# Changing a minibinder against a PemK/MazF toxin, step by step

The target is a type II toxin-antitoxin system PemK/MazF family toxin from Persephonella.

Target sequence: MNKGDIYLANLNPTKGSELSKVRPVIIFQSEHLKDLPTVIIIPLSTDLRDNWFPLRVRIPKRGKLEKDSDAVVEQIRAIDKSRIIGNPIASLSKEELSLLDEAVLFVLGVK

Starting binder sequence: SRAAIEAYFKSKLDALDAYWPRLMAWNAERQKKGKLKDHTEEQRKGYELFREWLLERKARELAAQ

Predicted structure:
Amino acid sequence: MNKGDIYLANLNPTKGSELSKVRPVIIFQSEHLKDLPTVIIIPLSTDLRDNWFPLRVRIPKRGKLEKDSDAVVEQIRAIDKSRIIGNPIASLSKEELSLLDEAVLFVLGVK
Amino acid sequence: SRAAIEAYFKSKLDALDAYWPRLMAWNAERQKKGKLKDHTEEQRKGYELFREWLLERKARELAAQ
């Protein structure tokens, strides 16, 4: 499980506007933290928001990710690794991962 | 070092500037397929805000040298 890999994950249960369901998630965890029981993820959504950059970073369909998606950057969270399902279905390019790094710093208010 | 800071931010700005035209082309295709509002001005504002934020961070990192 490497940073930038895309997996299916069961995000149920959740509350309110938190993204739920079984959906694709981007692994967004440091290589130095592989032994934690949790993993940091960014969920994907097919409810595309063309005017929401950088809160939404477009991830075109690829591999087994069969629909164009947005990374929902502000819903970054830790989940238990048991929520991860199966093998990786796709991965980000280095360019996409590099941009997503900065989008995360932006939503976290890093100056 | 100054060179490392310059290289880091150049890499990030290059990634943004490669990503943005692809996003715009994609949105244009979706508009042609028949149901999308033109959000071009709002998207450009988001791009400019994010780009300026990167440049401000670069300036702070250089000033801390």
């Amino acid at each position: 499980m490497n940073k930038g890999d895309i997996y299916l994950a069961n995000l149920n249960p959740t509350k309110g506007s938190e993204l739920s369901k079984v959906r694709p998630v981007i692994i967004f965890q440091s290589e130095h933290l592989k032994d934690l029981p949790t993993v940091i993820i960014i969920p994907l959504s097919t409810d595309l928001r063309d005017n929401w950059f950088p809160l939404r970073v477009r991830i075109p369909k690829r591999g087994k990710l069969e629909k164009d998606s947005d990374a929902v950057v502000e819903q970054i969270r830790a989940i238990d690794k048991s929520r991860i399902i199966g093998n990786p279905i796709a991965s980000l390019s280095k360019e996409e991962l590099s941009l997503l790094d900065e989008a995360v710093l932006f939503v976290l208010g890093v100056k | 070092s100054r060179a490392a800071i310059e290289a880091y931010f150049k890499s990030k700005l290059d990634a943004l500037d490669a990503y943005w035209p692809r996003l715009m082309a994609w949105n244009a295709e979706r508009q042609k397929k028949g149901k999308l509002k033109d959000h071009t001005e709002e998207q450009r504002k988001g791009y400019e805000l994010f780009r300026e934020w990167l440049l401000e961070r670069k300036a702070r990192e250089l000033a801390a040298q």

Every structure and effect described here is a computer prediction, not a measurement.

## L36N

What happens when L36N puts asparagine in the binder's loop? Computed binding goes up. Leucine only rests against target D50, while asparagine keeps that contact and adds a hydrogen bond. A polar amide probably suits this acidic neighbor better than a hydrocarbon does. This design becomes the template, the best so far and the base for further changes.

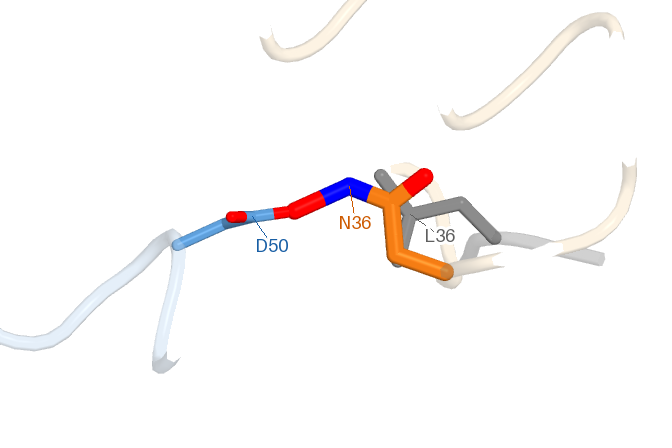
L36N beside target D50, with the old side chain in gray, the new one in orange and target residues in blue. Throughout, dashed lines are the polar contacts of just the one model drawn; the text counts only contacts that most of the models share.

## R57N

How does asparagine fare in the binder's second helix? R57N is predicted to diminish binding, so arginine stays. Both side chains touch target K111, but the short, neutral asparagine gives up the salt bridge to target E102. Binder W53 also loses its hydrogen bond to the backbone of target V110, and either loss could contribute.

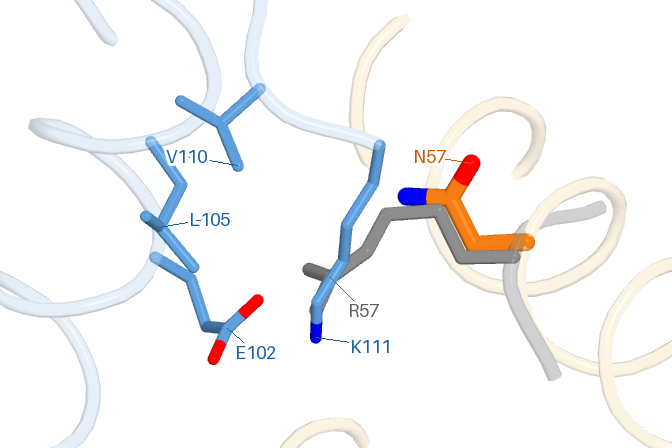
R57N with target E102, L105, V110 and K111.

## Y19K

Can lysine replace tyrosine in the first helix? With Y19K, computed binding goes down sharply, and the change is dropped. Tyrosine lies against target F53, V57, R58 and L99 and hydrogen-bonds to the R58 backbone. The lysine variant cannot be placed reliably, so its contacts are unknown, though a positive charge near target R58 may be unwelcome.

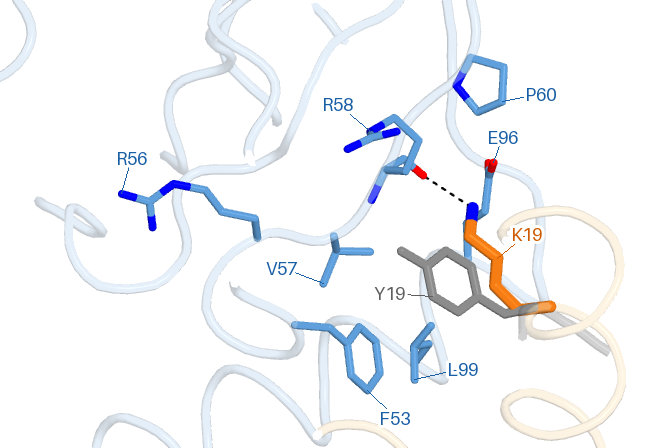
Y19K among target residues including F53, V57, R58 and L99.

## W53K

What about lysine in the second helix? W53K sends computed binding down, and the template keeps tryptophan. Its broad ring covers target E102, L105 and F106 and donates a hydrogen bond to the V110 backbone. Lysine retains only F106. A new contact between binder A15 and target E95 apparently cannot make up the difference.

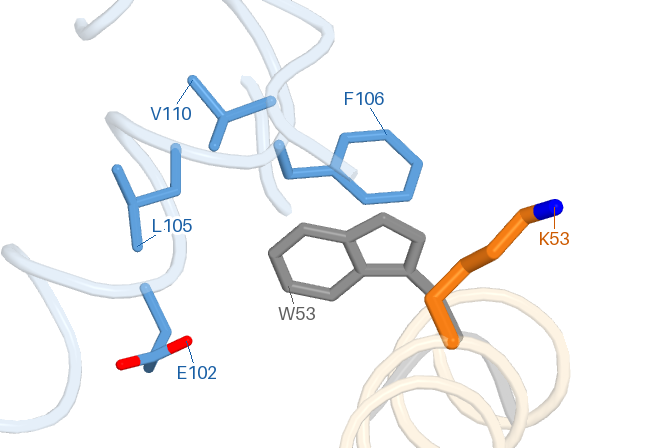
W53K with target E102, L105, F106 and V110.

## N27H/H39Y

What does N27H/H39Y do, with one change in the first helix and one in the loop? Computed binding holds about level, so the template stands. Binder H27 still touches target D50 but lacks asparagine's hydrogen bond to target R58. Binder Y39 reaches target D50 as well as N51, which histidine already touched. Meanwhile, binder R30 loses its salt bridge to target D50. Gains and losses may cancel.

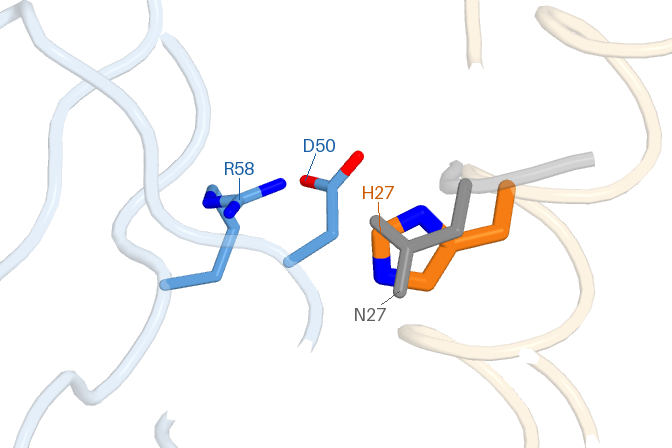
N27H beside target D50 and R58.

## W20F/W26M

Do the first helix's tryptophans tolerate smaller replacements? W20F/W26M leaves predicted binding about the same and is not kept. Binder F20 lacks tryptophan's steady contact with target F53. Binder M26 preserves the contacts with target R58 and P60 and adds D68. Neither tryptophan seems essential with these substitutes.

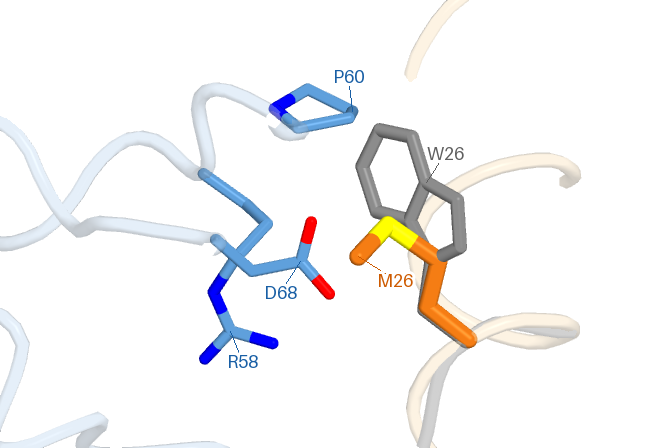
W26M with target R58, P60 and D68.

## W20V/W26Y

And W20V/W26Y at the same positions? This pair is predicted to diminish binding and is set aside. Valine still touches target F53. Tyrosine keeps target R58 and trades P60 for a hydrogen bond to D68. Elsewhere, binder Y19 stops packing against target R58, and binder Q43 loses its hold on target D50. The cost may lie in those indirect losses, but this step cannot assign it to either change.

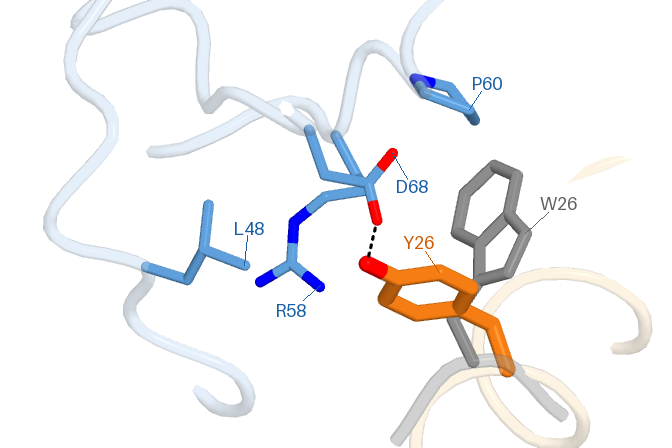
W26Y with target L48, R58, P60 and D68.

## R30H/R57Y

What if an arginine in each helix gives way to a ring? Computed binding goes far down with R30H/R57Y, and both arginines stay. In the template, R30 touches target L48 and forms a salt bridge with D50, despite the like charge of nearby target R58. Binder R57 pairs with target E102. No dependable arrangement emerges for the variant, but removing both salt bridges is a plausible cause.

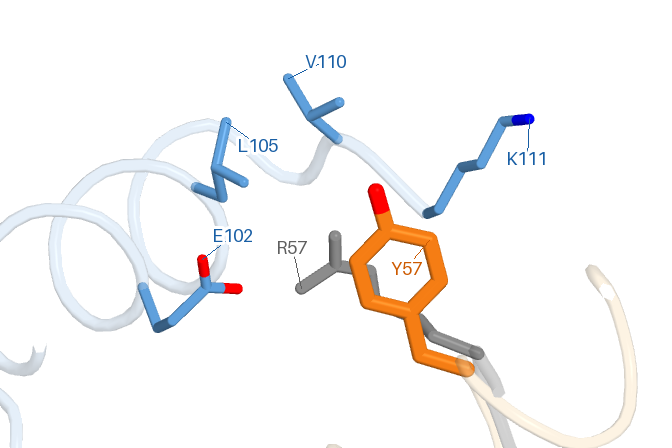
R57Y with target E102, L105, V110 and K111.

## L16M

Does swapping one hydrophobic residue for another matter in the first helix? L16M is predicted to diminish binding, so leucine remains. Both side chains sit against target F53 and L99, and the contacts do not explain the difference.

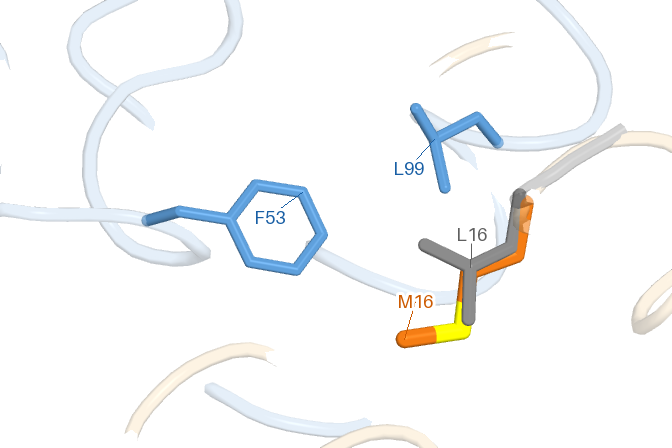
L16M beside target F53 and L99.

## A15K/N27D

How does the first helix take the new charges of A15K/N27D? Computed binding goes down, and the pair is discarded. Lysine rests against target E95 and S98, which alanine only grazes. Aspartate forms a salt bridge with target R58 but leaves target D50, perhaps through repulsion. Binder K12 also loses its salt bridge to target D101, and binder Y19 its packing against target V57 and R58. Together, the losses seem to outweigh the gains.

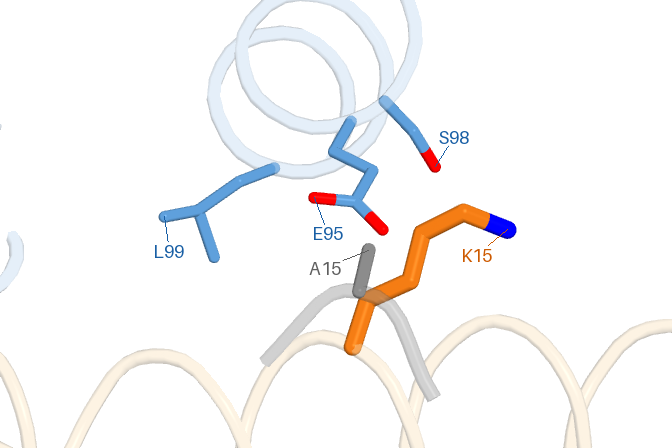
A15K with target E95, S98 and L99.

## S11D

What does an aspartate do earlier in that helix? S11D has little effect on computed binding, and serine stays. Serine hardly reaches target S98, whereas aspartate hydrogen-bonds to it. Such a bond may be worth little if it merely replaces bonds to water.

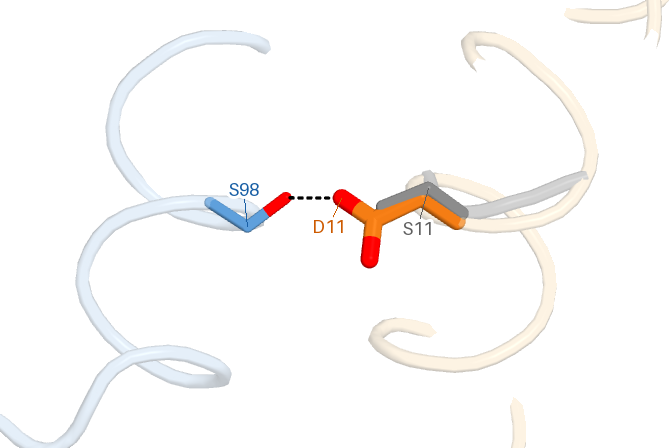
S11D beside target S98.

## L54D

And an aspartate in the second helix? L54D is predicted to diminish binding greatly and is dropped. Leucine lies against target E102, so the change would put one negative charge beside another. Repulsion is a reasonable guess, although the modelled complex is too uncertain to show it.

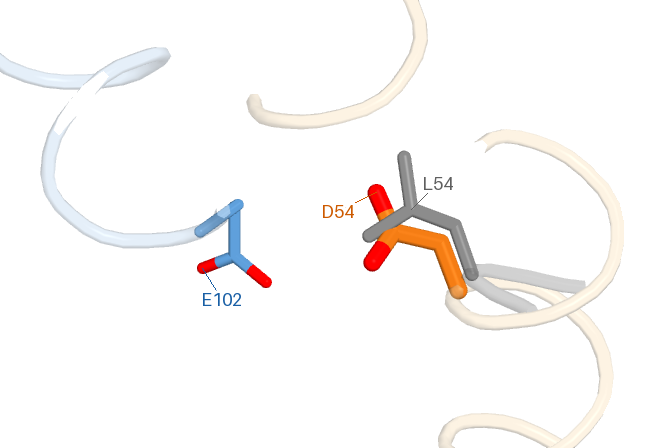
L54D beside target E102.

## K12E/L23E

What comes of adding glutamates to the first helix? K12E/L23E brings computed binding down, leaving the template as it is. Binder K12 forms salt bridges with target D101 and E102 and hydrogen-bonds to S98. Glutamate loses these bonds and sits close to the like charge of E102. Binder E23 gives up leucine's contact with target R58 and only brushes the surface. Either change could be responsible.

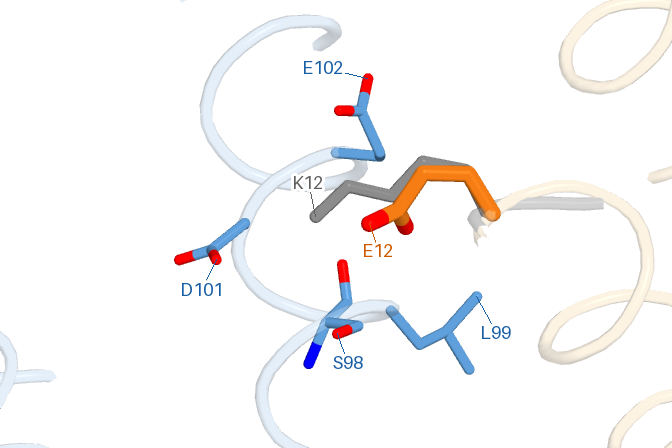
K12E with target S98, L99, D101 and E102.

## L23Y/H39Y

How do tyrosines fare in the first helix and loop? L23Y/H39Y is predicted to boost binding and becomes the template. Binder Y23 keeps leucine's contact with target R58, adds F53 and hydrogen-bonds to the D50 backbone. Binder Y39 again spans target D50 and N51. A ring tipped with a hydroxyl plausibly suits this mix of aromatic and polar groups, though neither change is tested alone.

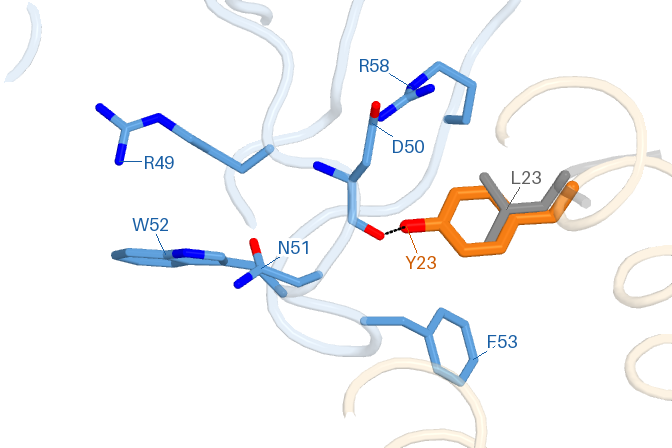
L23Y among target residues including D50, F53 and R58.

## W20F

What does W20F do by itself? Computed binding barely moves, and tryptophan is retained. Phenylalanine again makes no lasting contact from the first helix, suggesting that the touch between binder W20 and target F53 contributes little.

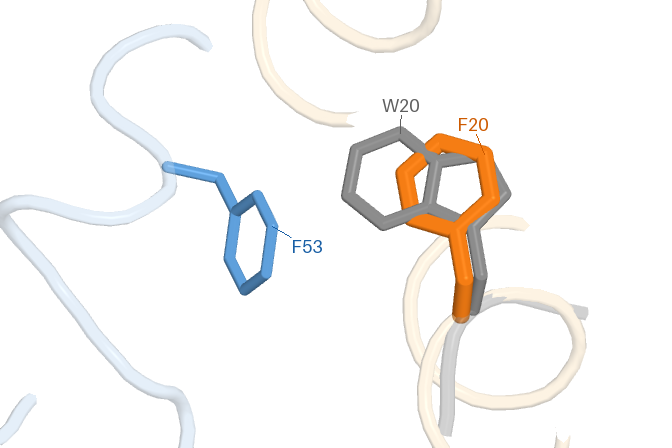
W20F beside target F53.

## Y19E

Can glutamate stand in for binder Y19? Y19E leaves predicted binding roughly unchanged and is not adopted. Glutamate keeps target L99 and adds E95, but loses F53, V57 and the hydrogen bond to the R58 backbone. Binder Y23 takes over that bond, releasing the backbone of target D50, which may compensate. The contrast with Y19K could reflect either charge or the newer template.

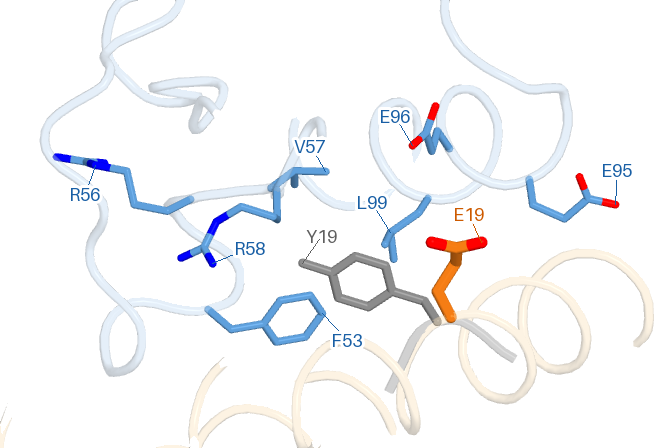
Y19E among target residues including F53, R58, E95 and L99.

## F50H

What happens with a more polar ring in the second helix? Computed binding goes down steeply for F50H, so phenylalanine stays. It nestles among target F53, P54, L99, E102, A103 and F106, a mostly hydrophobic patch. The variant has no trustworthy placement, but the smaller, polar histidine probably fits such surroundings poorly.

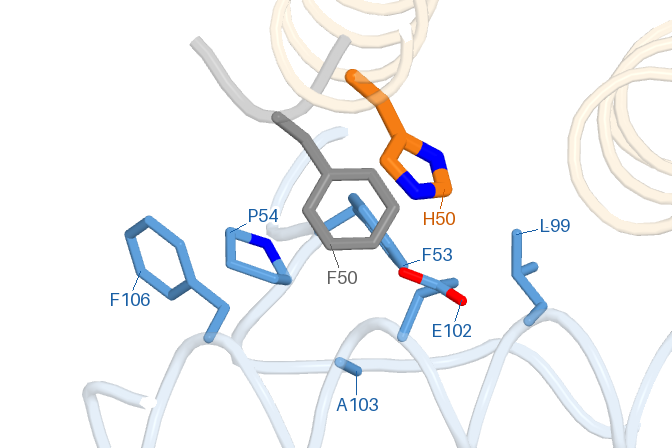
F50H with target F53, P54, L99, E102, A103 and F106.

## N27H

How does N27H fare alone on the current template? It is predicted to boost binding and is kept. As before, histidine touches target D50 and forgoes asparagine's hydrogen bond to target R58. Now, however, binder Y23, a helical turn away, gains packing against target D50 and a hydrogen bond to the R49 backbone. Histidine may help seat this tyrosine, which was absent in the N27H/H39Y step.

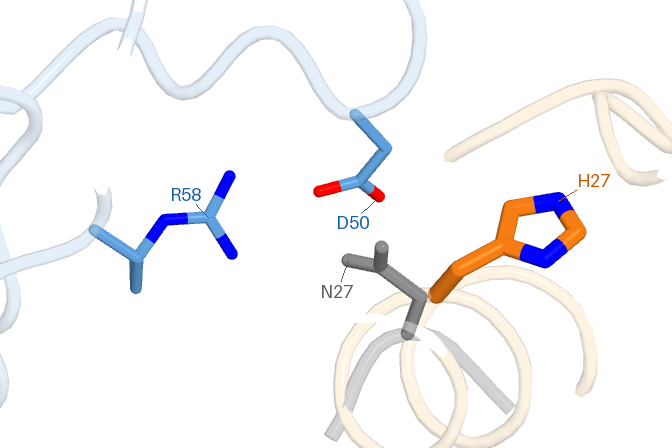
N27H with target D50 and R58.

## The design with L23Y/N27H/L36N/H39Y

The best design overall carries L23Y/N27H/L36N/H39Y. Its computed binding is far above that of the start, and its interface is predicted with confidence.

Final binder sequence: SRAAIEAYFKSKLDALDAYWPRYMAWHAERQKKGKNKDYTEEQRKGYELFREWLLERKARELAAQ

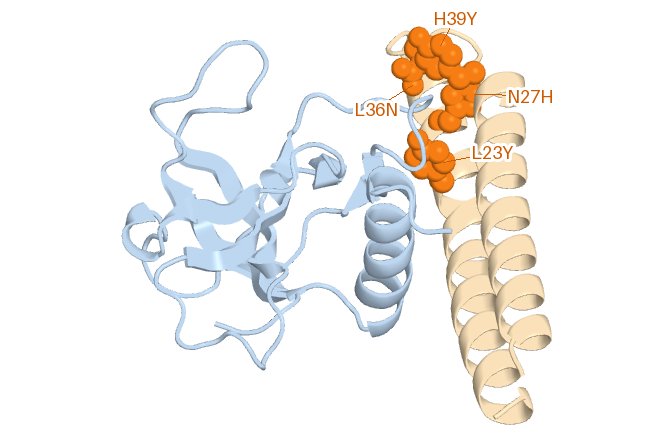
The whole final complex, with the target in pale blue, the binder in pale orange and side chains that differ from the start as orange spheres.

## What this target wants

The predictions favor a hydrophobic center, with binder F50 and L16 against target F53 and L99, and binder W53 over target L105 and F106. Beside it, they favor positive side chains at binder positions 12 and 57, facing the acidic patch of target D101 and E102.

Every retained change touches target D50. Around that loop, the predictions favor side chains that can both pack and hydrogen-bond: binder Y23, H27, N36 and Y39. Binder positions 19, 20 and 26 allow some substitutions, depending on the residue and its neighbors.

They disfavor an acid at binder position 54, histidine at 50, lysine at 19 or 53, methionine at 16, and losing R30 and R57 together. An added hydrogen bond or salt bridge does not guarantee better computed binding, so check what the rest of the interface gives up for it.